A binder to the zinc metalloproteinase/disintegrin of *Protobothrops mucrosquamatus* faces a chemically mixed site. Nonpolar side chains lie among acidic residues and exposed loop backbone, and any polar group buried on binding needs a partner to replace water.

The target sequence is: QQRFPQRYVKLAIVVDYRMYIKYNRDSNKITVRVHEMVNHVNEMYKPLNVAITLSLLRIWSTRDLITVQSDSKVTLGSFGDWRKTVLLKQQSHDCAHLLTDITFTKNVIGVAYKKGMCDPKLSVGLVQDYSSNVFVVAAIMTHELGHNLGMEHDEDENGKKCKCDTCIMSPAISDPPAQLFSDCSKNDYHTFLTNSKPQCILNAP

The starting nanobody is: QLQLVESGGGLVQAGGSMRLSCAASRNYIRPLMGWHRQAPGKQRELVAKIYRGITDYADSVKGRFTISRDNTKNTVYLQMNSLKVEDTAVYYCAAELSFTGQTYWGQGTQVTVSS

The two are predicted to dock like this:
Amino acid sequence: QQRFPQRYVKLAIVVDYRMYIKYNRDSNKITVRVHEMVNHVNEMYKPLNVAITLSLLRIWSTRDLITVQSDSKVTLGSFGDWRKTVLLKQQSHDCAHLLTDITFTKNVIGVAYKKGMCDPKLSVGLVQDYSSNVFVVAAIMTHELGHNLGMEHDEDENGKKCKCDTCIMSPAISDPPAQLFSDCSKNDYHTFLTNSKPQCILNAP
Amino acid sequence: QLQLVESGGGLVQAGGSMRLSCAASRNYIRPLMGWHRQAPGKQRELVAKIYRGITDYADSVKGRFTISRDNTKNTVYLQMNSLKVEDTAVYYCAAELSFTGQTYWGQGTQVTVSS
Repeated sequence: QQRFPQRYVKLAIVVDYRMYIKYNRDSNKITVRVHEMVNHVNEMYKPLNVAITLSLLRIWSTRDLITVQSDSKVTLGSFGDWRKTVLLKQQSHDCAHLLTDITFTKNVIGVAYKKGMCDPKLSVGLVQDYSSNVFVVAAIMTHELGHNLGMEHDEDENGKKCKCDTCIMSPAISDPPAQLFSDCSKNDYHTFLTNSKPQCILNAP
Repeated sequence: QLQLVESGGGLVQAGGSMRLSCAASRNYIRPLMGWHRQAPGKQRELVAKIYRGITDYADSVKGRFTISRDNTKNTVYLQMNSLKVEDTAVYYCAAELSFTGQTYWGQGTQVTVSS
């Protein structure tokens, strides 16, 4: 008997202009990479009985439609606003992640609103295309989606210490990248489902 | 919590060599790792860093110091050659955590270079 109820995240991926240039304006190459990335994210979420599907792919092939800047918290806010006022009105989806080639300040490689899943403004994350190894970037995306689903870091400055040597919600990326959620992450997700009851992830795509 | 433990410091004669080690309690491969030092009455300064396979050094130590990493031991090293009296300081290991952007510091290890 599975521990978690079946849930479905219809994920939108937005690819910024820096990424478009990085891949020599090759939209097909970007599309293949994004599909591969999301497939790996889906595999990592299977133990939680969450199906992750790519419902929408947008490539900003002419210019960024927000100001993508190195302050990740500012960029996250701008992306959330744009997702709410533009993207969500164009096509239904549960969560949107911006895939970018910018280097954020303090070398942060991703950021997301915690417990934001299903919120029009807060169901968003940023993911840096940090490595040519797609498994590394998929682990970053899985980590940020974990925040959207209510997961905290496995360790923090407040004394939390989850017993997991190499897990997805670690405060730093590992090599090889983590593929498993800790018991702390699973408990956080269970609490999120119970308390927030996110309705948008009930429906299959 | 991530813990960084420095070792290898001590007293050395000018012109000598010393190797500092920093063991991490977690396998955090690819955070920005670095060595900083703080001499008495001075601000802490970057000595060397390693990030994504790229090393960088303060001008004052270029050619004399080498930062390296052994991922199998979760350990970062600082090889210090041709030591000078002005290298005397407490040396700190540092790691920037890639999902928080916060810096974790070790306790420091004293390096004293005598003339």

Numbering runs sequentially along each chain rather than by an antibody scheme, and every swap is in the binder. All structures and effects on binding are computational judgements of a modelled interface, not measurements.

## Variant 1: Arg30→Ser and Phe99→His

In CDR1, Arg30 grazes target Tyr130 and Asp175. In CDR3, Phe99 nestles among target Ile109, Ile140, His143, Pro171, Ala172 and Ile173. Together, the swaps are predicted to weaken binding greatly, so the starting design remains the current lead. No reliable pose emerges. Polar histidine may suit this largely nonpolar pocket poorly, though neither swap is isolated.

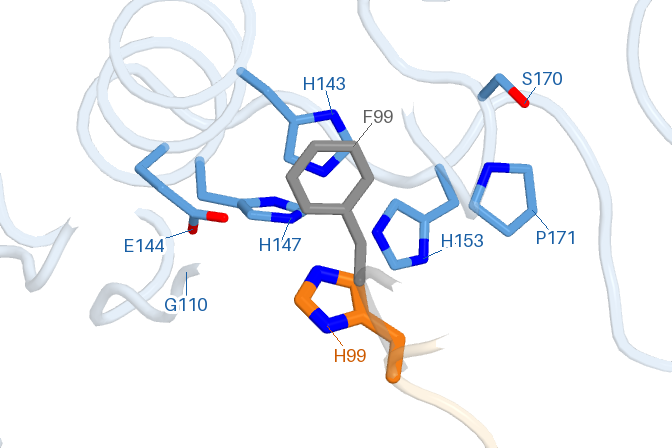
Phe99→His is shown with the old side chain gray, the new one orange, and target residues, including His143 and Pro171, blue. Dashes in these pictures mark polar contacts in a single prediction; only those that persist from model to model count as bonds in the text.

## Variant 2: Arg30→Gly

If Arg30, at the fringe of target Tyr130 and Asp175, becomes glycine, predicted binding stays about flat, and the swap is dropped. The glycine backbone hydrogen-bonds to target Asn107, while binder Glu96 loses its bond there. The arginine apparently contributes little.

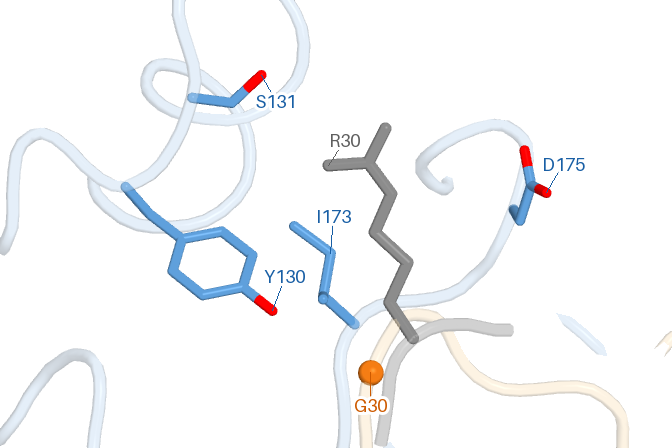
Arg30→Gly is shown beside target Tyr130 and Asp175.

## Variant 3: Glu96→Gln

Glu96 in CDR3 hydrogen-bonds to target Asn107. The computed verdict on its amide counterpart is beneficial, and this variant becomes the current lead. Gln96 keeps that bond, rests against target Lys106 and hydrogen-bonds to its backbone. The likely advantage is that an amide can donate hydrogen bonds, whereas a carboxylate only accepts them.

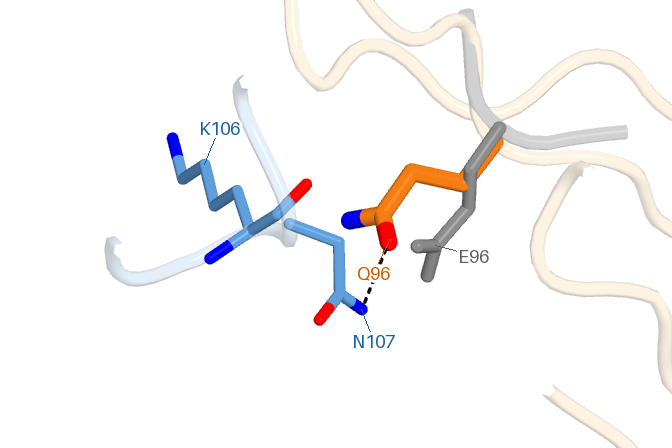
Glu96→Gln is shown beside target Lys106 and Asn107.

## Variant 4: Asn27→Tyr and Ile29→Met

In CDR1, Asn27 hydrogen-bonds to the backbone of target Asp175, and Ile29 lies along target Ile173, Ser174 and Asp175. The prediction is probably no real difference in affinity, and neither swap is kept. Tyr27 gives up a side-chain hydrogen bond while Met29 reaches target Tyr130 and Val136, so gains may offset losses.

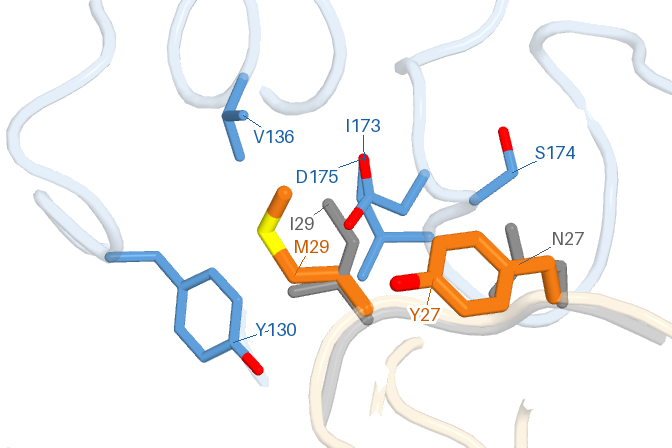
Asn27→Tyr and Ile29→Met appear with target Tyr130, Val136 and Asp175.

## Variant 5: Ser98→Asn and Gln102→Glu

In CDR3, Ser98 hydrogen-bonds to the backbones of target Ile109 and Ile173, while Gln102 touches target Glu157. Compared with the current lead, the pair produces slightly tighter predicted binding and is carried forward. Asn98 retains both bonds and adds packing against Ile173. This may outweigh placing Glu102 near the like-charged Glu157, but the two effects cannot be separated.

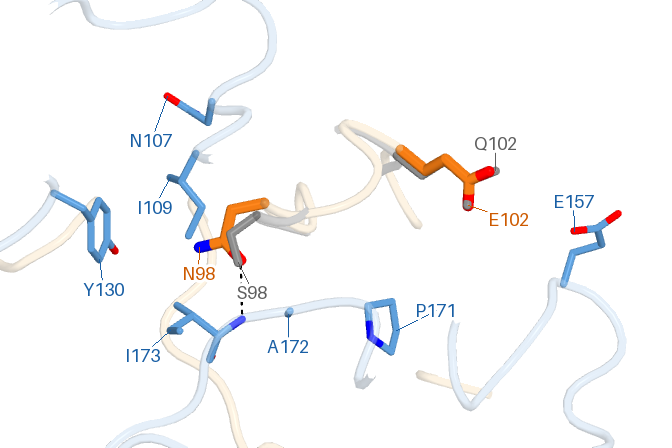
Ser98→Asn and Gln102→Glu appear with target Ile109, Glu157 and Ile173.

## Variant 6: Leu97→Tyr

Leu97 in CDR3 rests on target Pro171 and Ala172. Carrying tyrosine there, the binder is expected to attach far less firmly, and leucine stays. Tyr97 touches the same residues, but binder Asn98 and Thr100 lose packing against target Ile173 and Pro171, respectively. The bulkier ring may displace its neighbours.

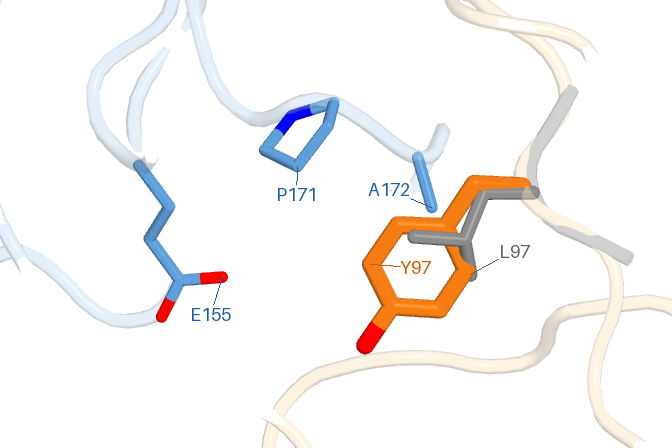
Leu97→Tyr is shown against target Pro171 and Ala172.

## Variant 7: Tyr28→Ile and Phe99→Ile

Tyr28 in CDR1 touches target Asp165, and Phe99 occupies its pocket. Isoleucine at both positions sharply weakens modelled binding, and the pair is discarded. The binder cannot be placed with confidence. A β-branched side chain may fill the pocket poorly, although losing Tyr28 could also matter.

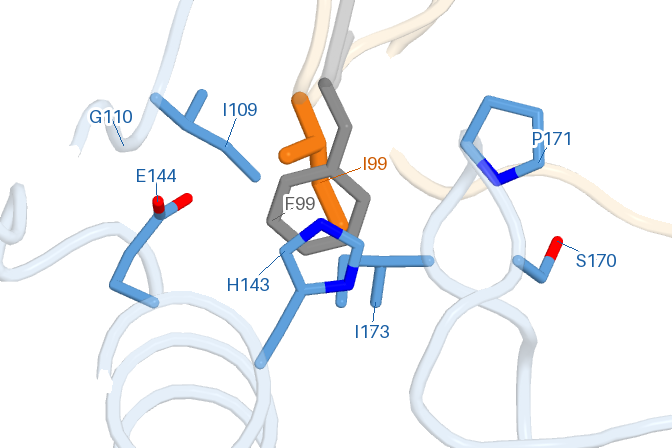
Phe99→Ile is shown among target Ile109, His143 and Ile173.

## Variant 8: Tyr51→Leu and Phe99→Leu

Tyr51 in CDR2 touches and hydrogen-bonds to target Tyr130, while Phe99 reaches the target's helical Ile140. If both become leucine, predicted binding goes down, so the current lead stands. Leu51 lies against target Asn107, and Leu99 keeps most pocket contacts but misses Ile140. Either swap could be responsible.

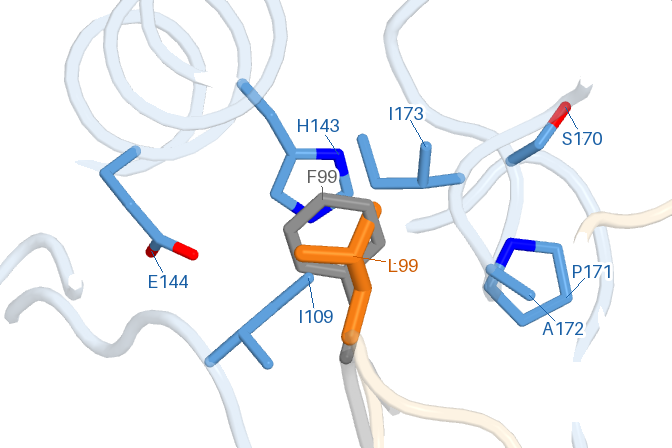
Phe99→Leu is shown among target Ile109, His143 and Pro171.

## Variant 9: Arg30→Gly and Phe99→Leu

In the current lead, Arg30 forms a salt bridge with target Asp175, and Phe99 fills the pocket. This pair is computed to be detrimental and is set aside. Gly30 loses the bridge, and Leu99 again falls short of target Ile140. Since Arg30→Gly was neutral in the starting design, incomplete pocket filling is the likelier cause.

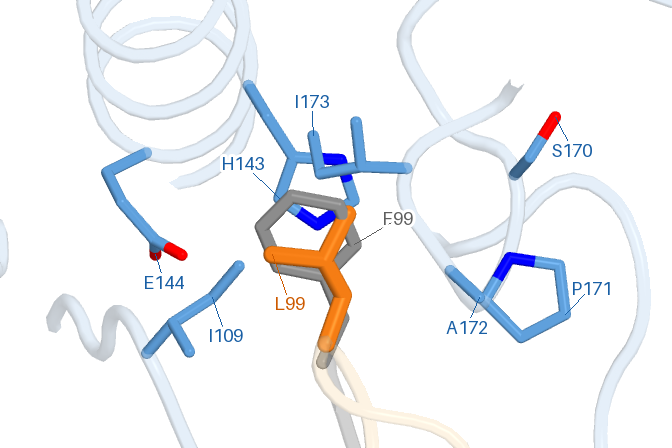
Phe99→Leu appears with target His143, Ala172 and Ile173.

## Variant 10: Leu32→Ser and Phe99→Ser

Leu32 in CDR1 leans on target Asn107, and Phe99 sits in the pocket. The prediction points to a large loss in affinity, and both swaps are dropped. No dependable pose results. Small, polar serines presumably cannot replace the lost nonpolar surface, though each swap's share is unknown.

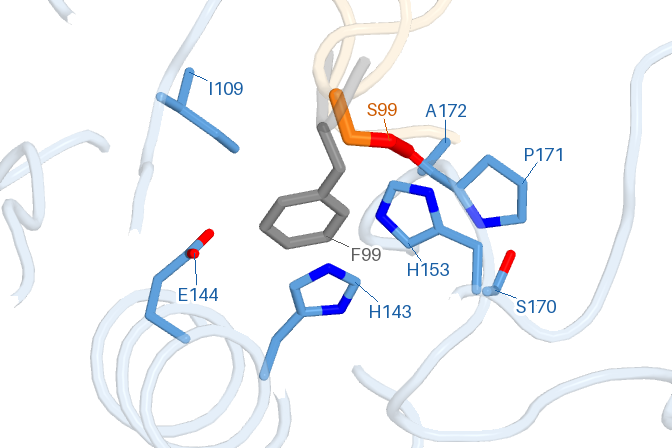
Phe99→Ser is shown among target Ile109, His143 and Pro171.

## Variant 11: Tyr51→Asn

Tyr51 contacts target Tyr130 through packing and a hydrogen bond. Against the current lead, asparagine produces roughly equivalent predicted binding and is not adopted. Asn51 hydrogen-bonds to target Asn107 instead, which may compensate.

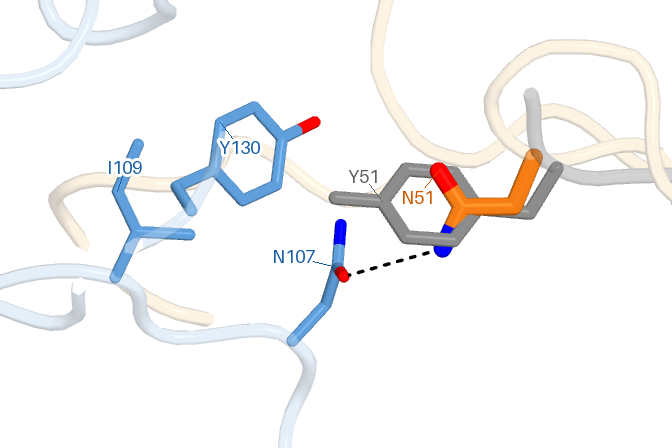
Tyr51→Asn is shown with target Asn107 and Tyr130.

## Variant 12: Arg30→Gly and Tyr51→Leu

Arg30 pairs with target Asp175, and Tyr51 with target Tyr130. With both swaps, the binder is expected to attach about as firmly, leaving the current lead unchanged. Leu51 only brushes target Asn107, but the Gly30 backbone hydrogen-bonds to it, and binder Asn27 regains bonds to Asp175, perhaps balancing the losses. This tolerance further implicates Leu99 in variants 8 and 9.

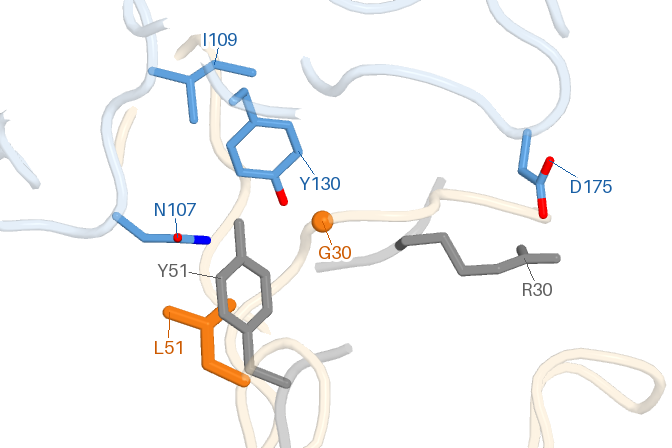
Arg30→Gly and Tyr51→Leu appear with target Asn107, Tyr130 and Asp175.

## Variant 13: Arg26→Gln and Arg30→Tyr

These CDR1 arginines form salt bridges with target Glu155 and Asp175, respectively. Replacing both strengthens predicted binding, and this variant becomes the current lead. Gln26 merely skims target Asp165 and Thr166, and Tyr30 has no persistent partner, so their contacts do not explain the gain. The loop may settle differently, since binder Asn27 recovers its bonds to the Asp175 backbone.

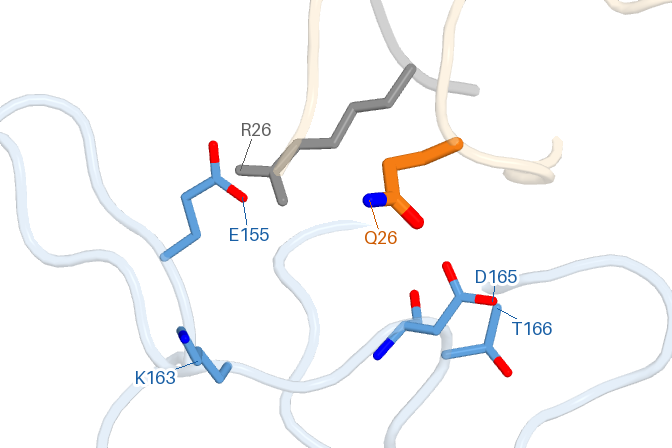
Arg26→Gln is shown near target Glu155, Asp165 and Thr166.

## Variant 14: Tyr30→Gly

Tyr30 makes no lasting contact with the target. If it becomes glycine, modelled binding falls, so tyrosine stays. Gly30 scarcely reaches target Tyr130 and Ile173, while binder Asn27 loses a hydrogen bond to target Asp175. An indirect effect on the shape of CDR1 is plausible, though glycine was tolerated in place of arginine in earlier leads.

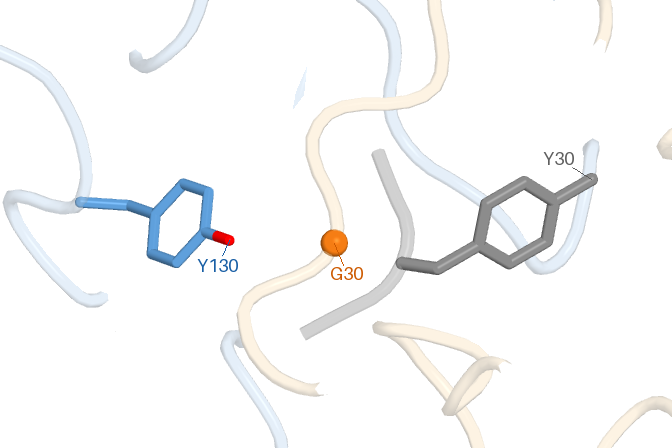
Tyr30→Gly is shown near target Tyr130.

## Variant 15: Pro31→Leu

Pro31 in CDR1 sits against target Asn107. The computed verdict on leucine is inconsequential, and proline is retained. Leu31 meets target Ala172 instead, apparently trading one modest contact for another.

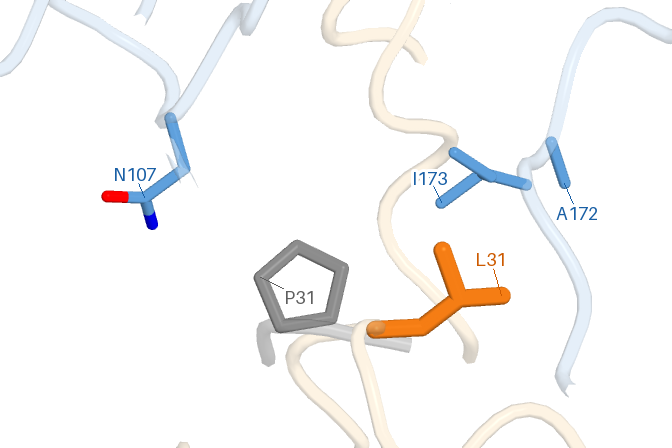
Pro31→Leu is shown with target Asn107 and Ala172.

## Variant 16: Tyr51→Leu

Tyr51 now touches and hydrogen-bonds to target Asn107. The prediction for leucine is a probable large loss in affinity, and the swap is rejected. Leu51 only grazes target Asn107 and Tyr130, and binder Asn27 loses its bonds to target Asp175. Asn107 may need a polar partner once Tyr51 is gone, which Asn51 supplies in variant 11 and the Gly30 backbone in variant 12.

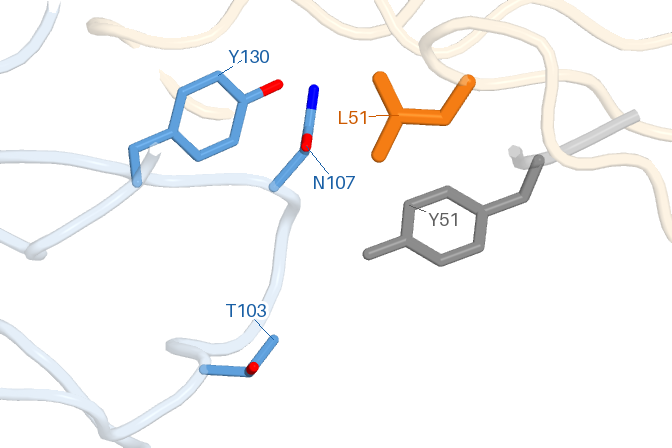
Tyr51→Leu is shown with target Thr103, Asn107 and Tyr130.

## What the predictions favor

The best design is variant 13, which carries Arg26→Gln, Arg30→Tyr, Glu96→Gln, Ser98→Asn and Gln102→Glu. It is predicted to bind far better than the starting nanobody, with moderate confidence in the modelled interface.

Its sequence is: QLQLVESGGGLVQAGGSMRLSCAASQNYIYPLMGWHRQAPGKQRELVAKIYRGITDYADSVKGRFTISRDNTKNTVYLQMNSLKVEDTAVYYCAAQLNFTGETYWGQGTQVTVSS

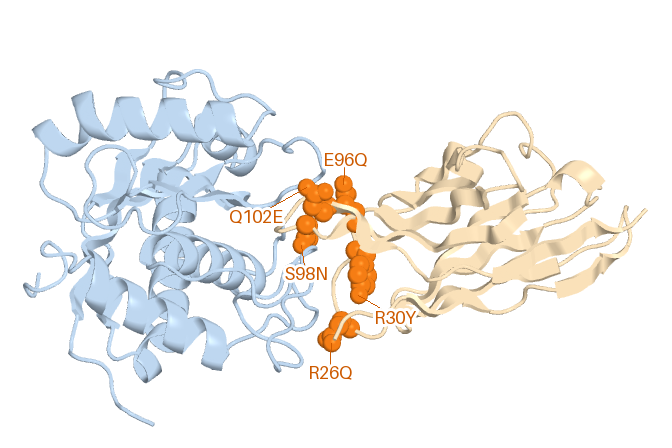
The final complex is shown with the target pale blue, the binder pale orange and the side chains that differ from the start as orange spheres.

The predictions favor a binder anchored through CDR3. Phe99 fills the pocket as far as target Ile140, Leu97 covers target Pro171 and Ala172, and the neutral amide of Gln96 engages target Lys106 and Asn107. Asn98 in that loop, with Asn27 and Ile29 in CDR1, hydrogen-bonds to exposed target backbone. In this setting, tyrosine is preferred over glycine at binder position 30, and position 51 favors a side chain able to hydrogen-bond.

The predictions argue against a bulky ring at binder position 97 and against smaller or polar residues at 99, although Phe99 is only ever replaced alongside another swap. The target's acidic residues do not appear to require arginines at binder positions 26 and 30. Leucine at 51 is best avoided unless another group can take over its neighbourhood's hydrogen bonding to target Asn107.